The binder covers a surface of a DUF1643 domain-containing protein from Betaproteobacteria where helical segments and loops place a hydrophobic patch beside a stretch rich in charged side chains. It is an antibody Fv. Its residues are marked heavy or light, and numbering is sequential along each chain.

Target sequence: MFVDPLVAERTIFNEDRTHRFTLFRHWGDVDDFAVGISMNPSGASEDMGDRTVDGMCERARKHWGVGAYYQLNVMSIRATDSSDLAKASTLWLPENDEWIRRLAPKARLVVASWGNPGHESGRGAVVESILREVCDPARVFCFGKNKTGAPVHPLYQRFDAPLMPFFETP

Starting Fv: VH: QVQLVQSGAEVKKPGSSVKVSCKASGYDFDKDAISWVRQAPGQGLEWIGGIFPVLGAANYNAKFQGRVTITVDKSTTTAYMELSSLRSEDTAVYFCARRFSAGFESGMDVWGQGTTVTVSS VL: DIQMTQSPSSLSASVGDRVTITCKASQSIKKRLAWYQQKPGKAPKFLIYAASKLQSGVPDRFSGSGSGTDFTLTISSLQPEDFATYFCQQSFNYPLTFGQGTKLEIK

This is the structural model for those sequences.
Amino acid sequence: MFVDPLVAERTIFNEDRTHRFTLFRHWGDVDDFAVGISMNPSGASEDMGDRTVDGMCERARKHWGVGAYYQLNVMSIRATDSSDLAKASTLWLPENDEWIRRLAPKARLVVASWGNPGHESGRGAVVESILREVCDPARVFCFGKNKTGAPVHPLYQRFDAPLMPFFETP
Amino acid sequence: QVQLVQSGAEVKKPGSSVKVSCKASGYDFDKDAISWVRQAPGQGLEWIGGIFPVLGAANYNAKFQGRVTITVDKSTTTAYMELSSLRSEDTAVYFCARRFSAGFESGMDVWGQGTTVTVSS
Amino acid sequence: DIQMTQSPSSLSASVGDRVTITCKASQSIKKRLAWYQQKPGKAPKFLIYAASKLQSGVPDRFSGSGSGTDFTLTISSLQPEDFATYFCQQSFNYPLTFGQGTKLEIK
Repeated sequence: MFVDPLVAERTIFNEDRTHRFTLFRHWGDVDDFAVGISMNPSGASEDMGDRTVDGMCERARKHWGVGAYYQLNVMSIRATDSSDLAKASTLWLPENDEWIRRLAPKARLVVASWGNPGHESGRGAVVESILREVCDPARVFCFGKNKTGAPVHPLYQRFDAPLMPFFETP
Repeated sequence: QVQLVQSGAEVKKPGSSVKVSCKASGYDFDKDAISWVRQAPGQGLEWIGGIFPVLGAANYNAKFQGRVTITVDKSTTTAYMELSSLRSEDTAVYFCARRFSAGFESGMDVWGQGTTVTVSS
Repeated sequence: DIQMTQSPSSLSASVGDRVTITCKASQSIKKRLAWYQQKPGKAPKFLIYAASKLQSGVPDRFSGSGSGTDFTLTISSLQPEDFATYFCQQSFNYPLTFGQGTKLEIK
């Protein structure tokens, strides 16, 4: 499979690829991008997609008017079952959070979607604090909020579901 | 040149509504938020709310929640602010402003000329 | 809500004077502060963002400083066109809030 050099350059793993810090995709202006922040990565890489990343890219292209997309997460460990994340090593959390600090402020918009697992792990609160520190609150959104206040995961949302402000409180 | 042009002055009775328009030109309307700010006679500035045009997503100062609706029409690059259930205390000049953001850095860098709304019986 | 308190509420100064206006936030807003100038009958004019960064086209006699809760706008050599009311504004948290204003009168 041909891998776009910029996708390869901007998709960042740790050395043994057990942790993914960023995943990049583009279809237009590579400097006009959205950032999505979910719970943790699964199968997608510079040369492979997954259904969640593909869906977010399609939303960003069709509905958000940006030319590119970064998938970030509250935890960087690659896993398919979020219930196993409670045992995950904290070794890479500082680098994960530094990538959020670096990229989120440059995005046209940031979409929070880490769900109840992100809330329950305490990682959601840490990332929320980072976003408040580095972003204009007006550029941070979510699809909605669970009863816990956690931003809902995109897997549970219609493709055309509207975004709402993340930091806005009634 | 970036420009925001607002609709003209309004005189309204208590209990009615007003809708102020703000026509933007000279920049990519989808890239920056529009804020609405009012100033009562001899008073300071008060933020009413704002909207991010690409999403149509609005946020409001809780003081105005339930009485204010902020919208955009992307085809005409125009923002609107509608305030209902008007009271004499709503007499003010109403401004729209573009709010740029670069990371955490932000400001209302371009302002409309203001729309005077007078609420009297 | 984050309250922004300016001092003084008004002051008089002569052309050429150094003028300092302060703005205090009710909680830390880090550097998320903007300054605006408003002349009677006009919309506010954007001067400073991020506490200390000068907007393009603003004369370099204007400067800002501060972080956390205490902020200062300084005009190093007052000019006749600087007669105006000055407002600070925080952008750290919603709702966005302004200081009550400082009216600068030229003697």

In the starting complex, CDR-H2 lies on the hydrophobic patch formed by target W64, L109, F141 and L163, while CDR-H1 reaches target R108 and R139. CDR-H3 makes polar contacts around target D136, and the light chain meets the stretch from target R132 to A138. All structures and outcomes described here are predictions from a structural model, plausible but untested by experiment. Each trial is made from, and compared with, the best design up to that point, called the parent sequence.

Trial 1 introduces heavy R99K in CDR-H3, where the arginine forms a salt bridge with target D136. The variant is thought to be about as able to bind as the parent sequence, which is retained. The lysine cannot be placed with confidence, so its contacts are unknown, but keeping a positive charge near the aspartate may be enough.

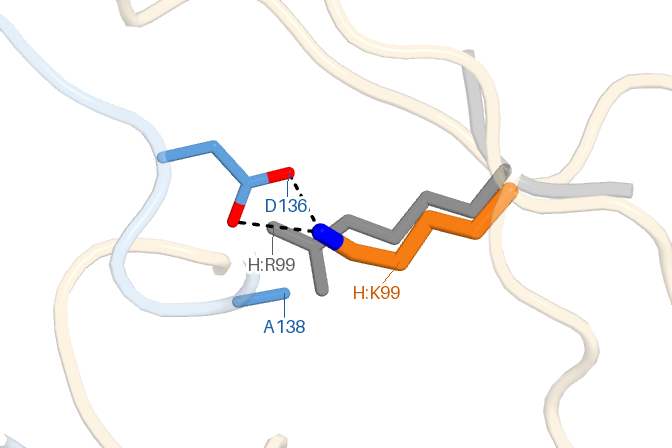
Heavy R99K beside target D136 and A138, with the old side chain in gray, the new one in orange and target residues in blue. In every panel, a dashed line is a polar contact in that particular model; only those that persist from model to model count as bonds in the text.

Trial 2 makes heavy K31F in CDR-H1. The lysine lies against target R108, despite their like charges, and makes a backbone hydrogen bond to target R139. The predicted effect on binding is unfavorable. No reliable bound structure emerges. Removing a possible charge repulsion is apparently not enough, perhaps because an aromatic ring is a poor match for these polar surroundings.

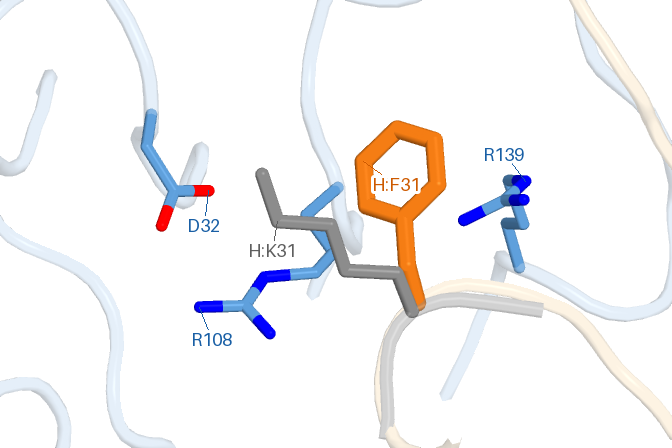
Heavy K31F with target D32, R108 and R139.

In trial 3, light N93S replaces a CDR-L3 asparagine that hydrogen bonds to target R132. The model expects binding to fall. The position of the serine is uncertain, although its shorter side chain may fail to reach the arginine.

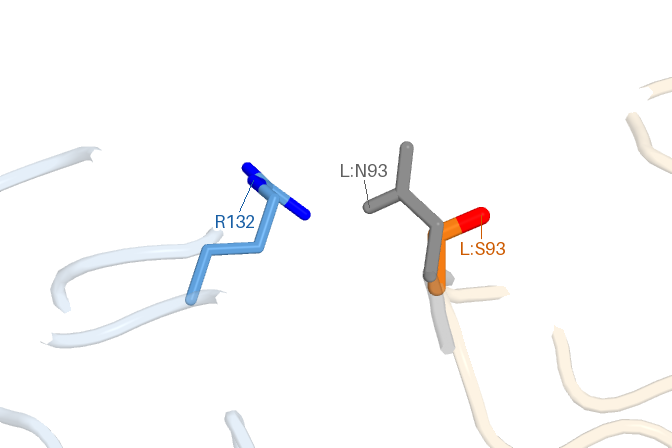
Light N93S next to target R132.

Trial 4 tests light F92G, removing a CDR-L3 ring that rests on target R132. All told, the variant is predicted to bind more weakly. Its interface is not resolved. Glycine offers no side chain for the arginine to lie against and may also make the loop more flexible.

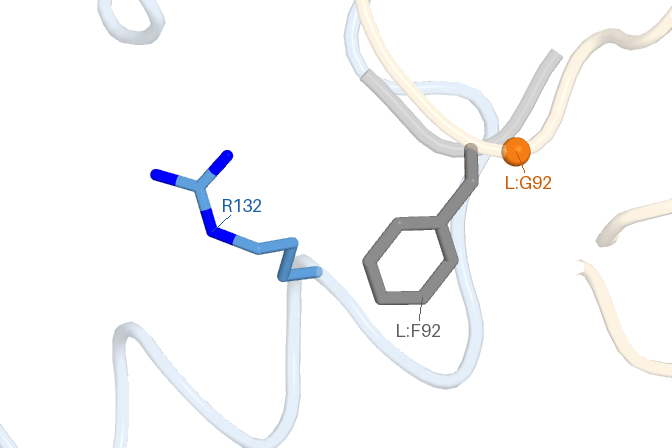
Light F92G next to target R132.

Trial 5 combines heavy F52Y in CDR-H2 with light R32F in CDR-L1. The phenylalanine packs against target R108 and F141, while the arginine hydrogen bonds to the backbone of target R132, E133 and C135. The variant is thought to be less able to bind, and the model settles on no dependable arrangement for it. Phenylalanine cannot donate the side-chain hydrogen bonds that arginine supplies, which is a plausible cause, but the added hydroxyl at heavy position 52 may also contribute.

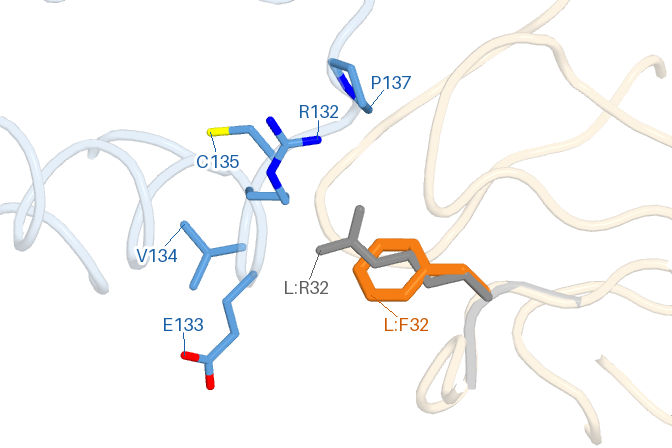
Light R32F, superposed on the parent complex, with target R132, E133, V134, C135 and P137.

Trial 6 pairs heavy R99S with light F92R, changing the residues that bridge to target D136 and cover target R132, respectively. The computed verdict is unfavorable. Neither new side chain can be located reliably. Serine gives up the charge that complements the aspartate, and the new arginine may repel target R132, but this trial does not separate the two effects.

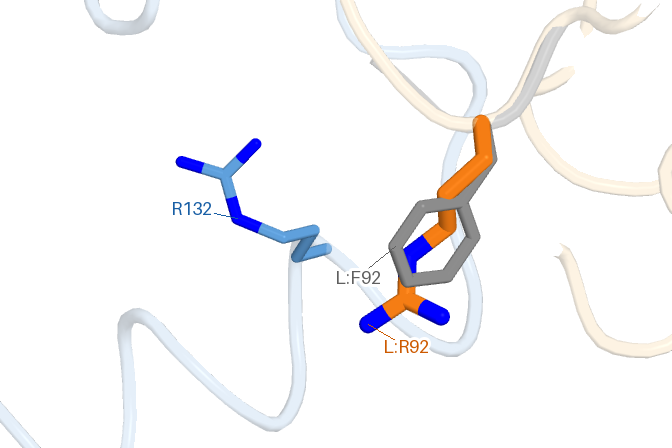
Light F92R, overlaid on the parent complex, near target R132.

Trial 7 applies heavy R99Y and light N93D, at the salt bridge to target D136 and the hydrogen bond to target R132. For this pair, binding is expected to fall. The bound geometry is uncertain. An aspartate could in principle pair with target R132, but any such benefit seems insufficient when the positive charge at heavy position 99 is also removed.

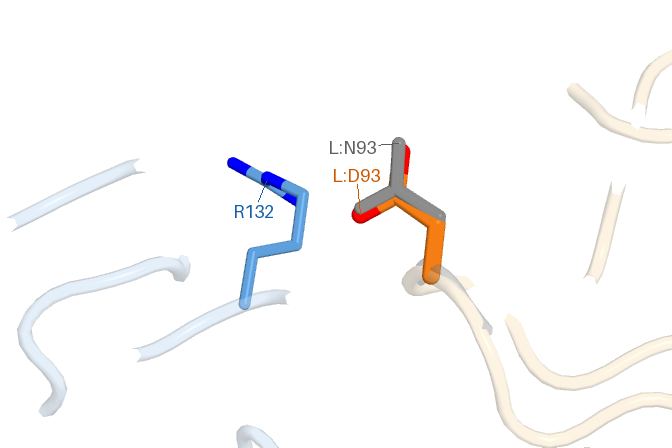
Light N93D, superposed on the parent complex, near target R132.

Trial 8 makes the single mutation heavy R99V, again replacing the partner of target D136. Overall, the modelled binding is weaker. No trustworthy contacts can be assigned, but a short, nonpolar valine has no means of replacing the salt bridge, which probably accounts for the loss.

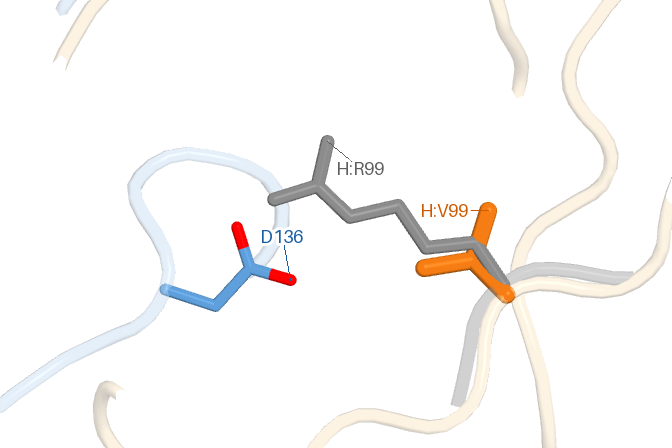
Heavy R99V, overlaid on the parent complex, with target D136.

In trial 9, heavy N59G removes a CDR-H2 side chain that only grazes target P165. The mutation is thought to leave the Fv less able to bind. The variant has no well-defined placement, and so slight an original contact does not explain the result. Glycine may loosen the local backbone.

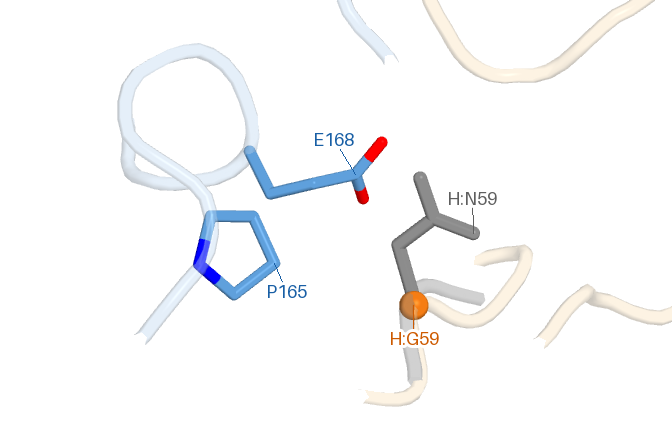
Heavy N59G with target P165 and E168.

Trial 10 examines heavy R99S alone, at the salt bridge with target D136. The model's call is unfavorable, and the starting Fv remains the parent sequence. The serine's contacts are undetermined. Because lysine is tolerated here while serine and valine are not, positive charge on a long side chain appears to be what matters; the tyrosine-containing double mutant is consistent with this reading.

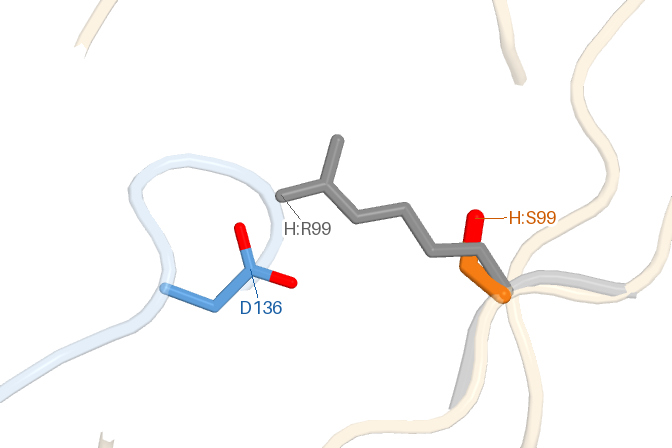
Heavy R99S, superposed on the parent complex, with target D136.

Trial 11 introduces light Y94T in CDR-L3. The tyrosine lies against target P137 and A138 and hydrogen bonds to the backbone of the latter. The model expects binding to hold at about the same level, and the mutation is not carried forward. Threonine only brushes target F167, E168 and T169, suggesting that the tyrosine's contacts bring little net benefit.

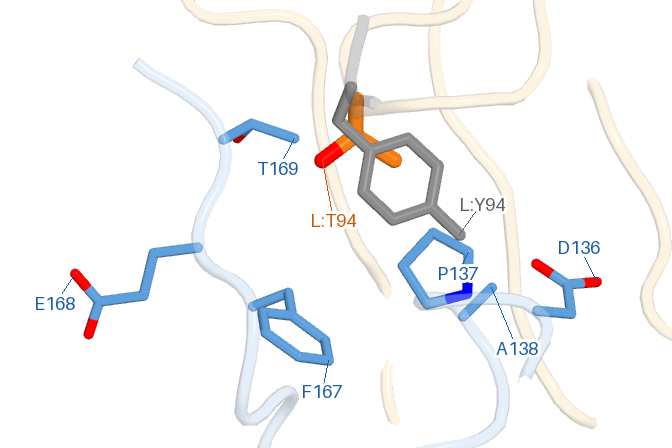
Light Y94T among target D136, P137, A138, F167, E168 and T169.

Trial 12 tests heavy L55V in CDR-H2, where leucine contacts target W64, L109, F141 and L163. All told, the variant is predicted to bind far more strongly, and it becomes the parent sequence. Valine keeps the contacts with target F141 and L163, while light Y94 shifts its packing from target A138 to T169. The contacts alone do not explain so large a gain. A compact, β-branched side chain may let the loop sit more comfortably on the hydrophobic patch.

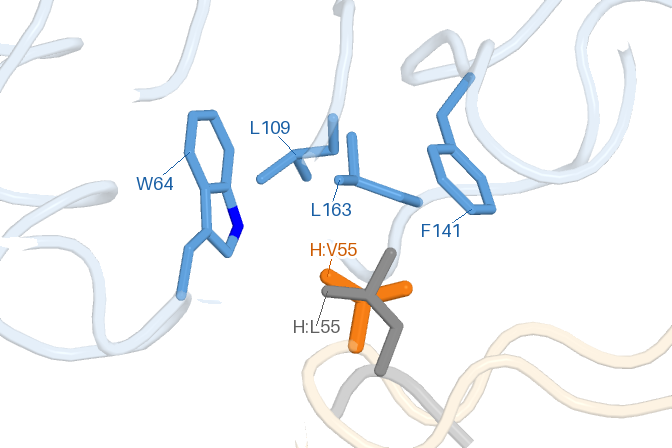
Heavy L55V against target W64, L109, F141 and L163.

Trial 13 combines heavy K31R with light R32N. In the parent sequence, the lysine makes a backbone hydrogen bond to target R139, and the arginine bonds to the backbone of target R132, E133 and C135. The variant is thought to be less able to bind and is set aside. Heavy R31 keeps the backbone bond and gains a salt bridge with target D32, but lies close to the like-charged target R108. Light N32 makes no persistent contact. Loss of the light-chain hydrogen bonds is a likely cause, although repulsion at heavy position 31 cannot be excluded.

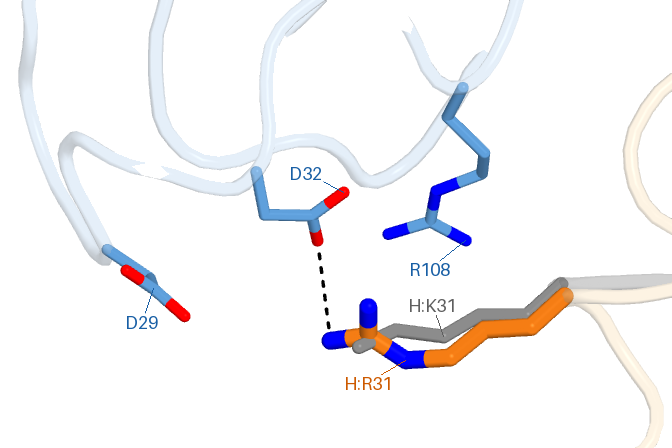
Heavy K31R with target D29, D32 and R108.

Trial 14 introduces heavy A33Q and light Y94W. The CDR-H1 alanine has no stable target contact, whereas the tyrosine touches target P137, F167 and T169 and hydrogen bonds to the backbone of target A138. The predicted effect is favorable, and both mutations enter the parent sequence. Heavy Q33 now reaches target A138. Light W94 packs against target P137, A138 and T169 and bonds to the backbone of target F167, while light N93 loses its hydrogen bond to target R132. The larger side chains may fill the space around target A138 more fully, but neither can be credited individually.

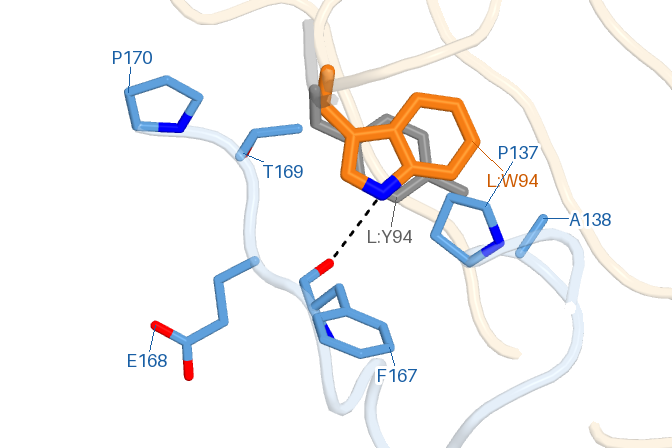
Light Y94W among target P137, A138, F167, E168, T169 and P170.

Trial 15 pairs heavy V54I in CDR-H2 with heavy F104L in CDR-H3. The valine rests on target W64, and the phenylalanine shares a main-chain hydrogen bond with target V134. The model expects binding to fall, so neither mutation is kept. Heavy I54 contacts target W64 and R108, and heavy L104 touches target V134 without the main-chain bond. Heavy G103 also loses its backbone bond to target D136. Hydrogen bonds appear from heavy N59 to the backbone of target F167 and from light N93 to target R132, but they may not offset the disturbed CDR-H3 pairing, which either mutation could cause.

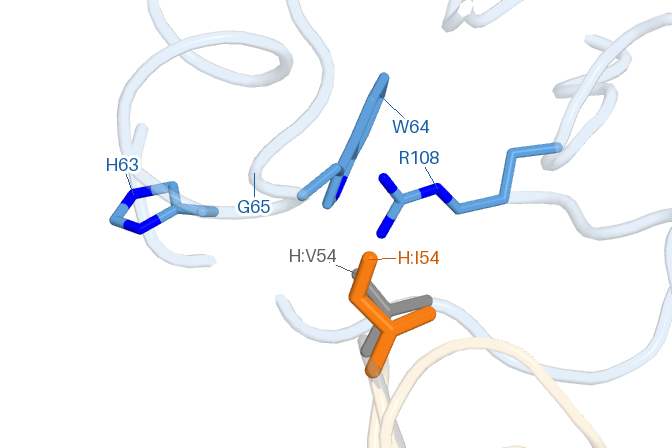
Heavy V54I with target H63, W64, G65 and R108.

Trial 16 makes light N93R, at an asparagine that now has only marginal contact with target R132. On balance, the variant is predicted to bind more strongly, and it becomes the parent sequence. The arginine packs against target R132 and E168 and forms a salt bridge with the glutamate. Light F92 gains packing against target R132, while light W94 trades its bond to target F167 for a backbone hydrogen bond to target E168 and leaves target T169. The salt bridge, which neither asparagine nor serine can form, probably outweighs the nearby like charge of target R132.

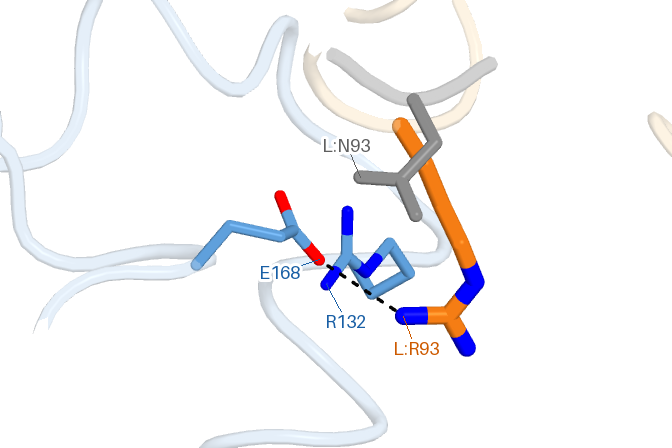
Light N93R with target R132 and E168.

Trial 17 combines heavy D28I in CDR-H1 with heavy S106E in CDR-H3. The aspartate has no lasting target contact, and the serine only skims target D136. The variant is thought to be far less able to bind, and the parent sequence stands. No credible complex is obtained. A glutamate near target D136 could repel it or compete for heavy R99, although an effect of heavy D28I on its own loop remains possible.

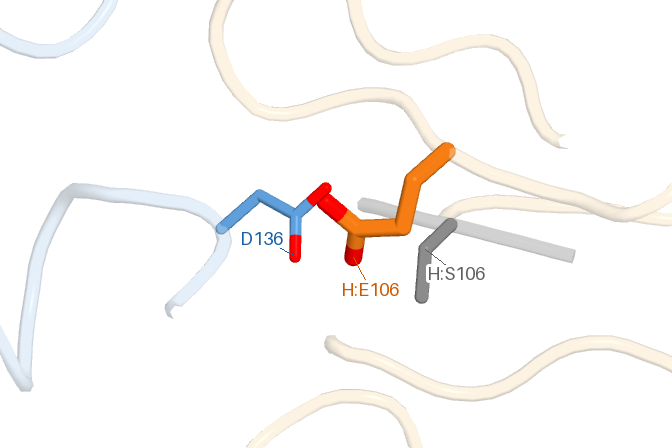
Heavy S106E, overlaid on the parent complex, near target D136.

The best design overall is that of trial 16, carrying heavy A33Q and L55V with light N93R and Y94W. It is predicted to bind far better than the starting Fv, and its interface is modelled with confidence.

Final Fv: VH: QVQLVQSGAEVKKPGSSVKVSCKASGYDFDKDQISWVRQAPGQGLEWIGGIFPVVGAANYNAKFQGRVTITVDKSTTTAYMELSSLRSEDTAVYFCARRFSAGFESGMDVWGQGTTVTVSS VL: DIQMTQSPSSLSASVGDRVTITCKASQSIKKRLAWYQQKPGKAPKFLIYAASKLQSGVPDRFSGSGSGTDFTLTISSLQPEDFATYFCQQSFRWPLTFGQGTKLEIK

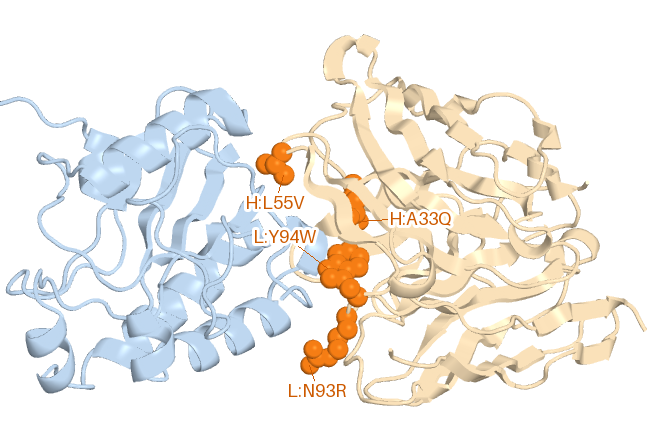
The whole final complex, with the target in pale blue, the binder in pale orange and side chains that differ from the start as orange spheres.

On the hydrophobic patch of target W64, F141 and L163, the predictions favor a compact nonpolar side chain at heavy position 55, with valine much preferred to leucine and heavy F52, V54 and A57 packing alongside. In the charged center, they favor arginine or lysine at heavy position 99, opposite target D136. The best model also pairs heavy D32 with target R139, uses heavy S101 to hydrogen bond to both target residues, and retains the main-chain bonds of heavy G103 and F104. In the light chain, the predictions favor arginine at position 32 to bond to the target backbone, an aromatic ring at 92 against target R132, and arginine at 93 to reach target E168. Light W94 and heavy Q33 are favored as a pair around target A138.

The predictions argue against uncharged residues at heavy position 99, glycine at heavy 59 or light 92, phenylalanine at heavy 31 and serine at light 93. With less certainty, because the evidence comes from paired mutations, they also discourage replacing light R32, disturbing the CDR-H3 backbone pairing and placing an acidic side chain beside target D136.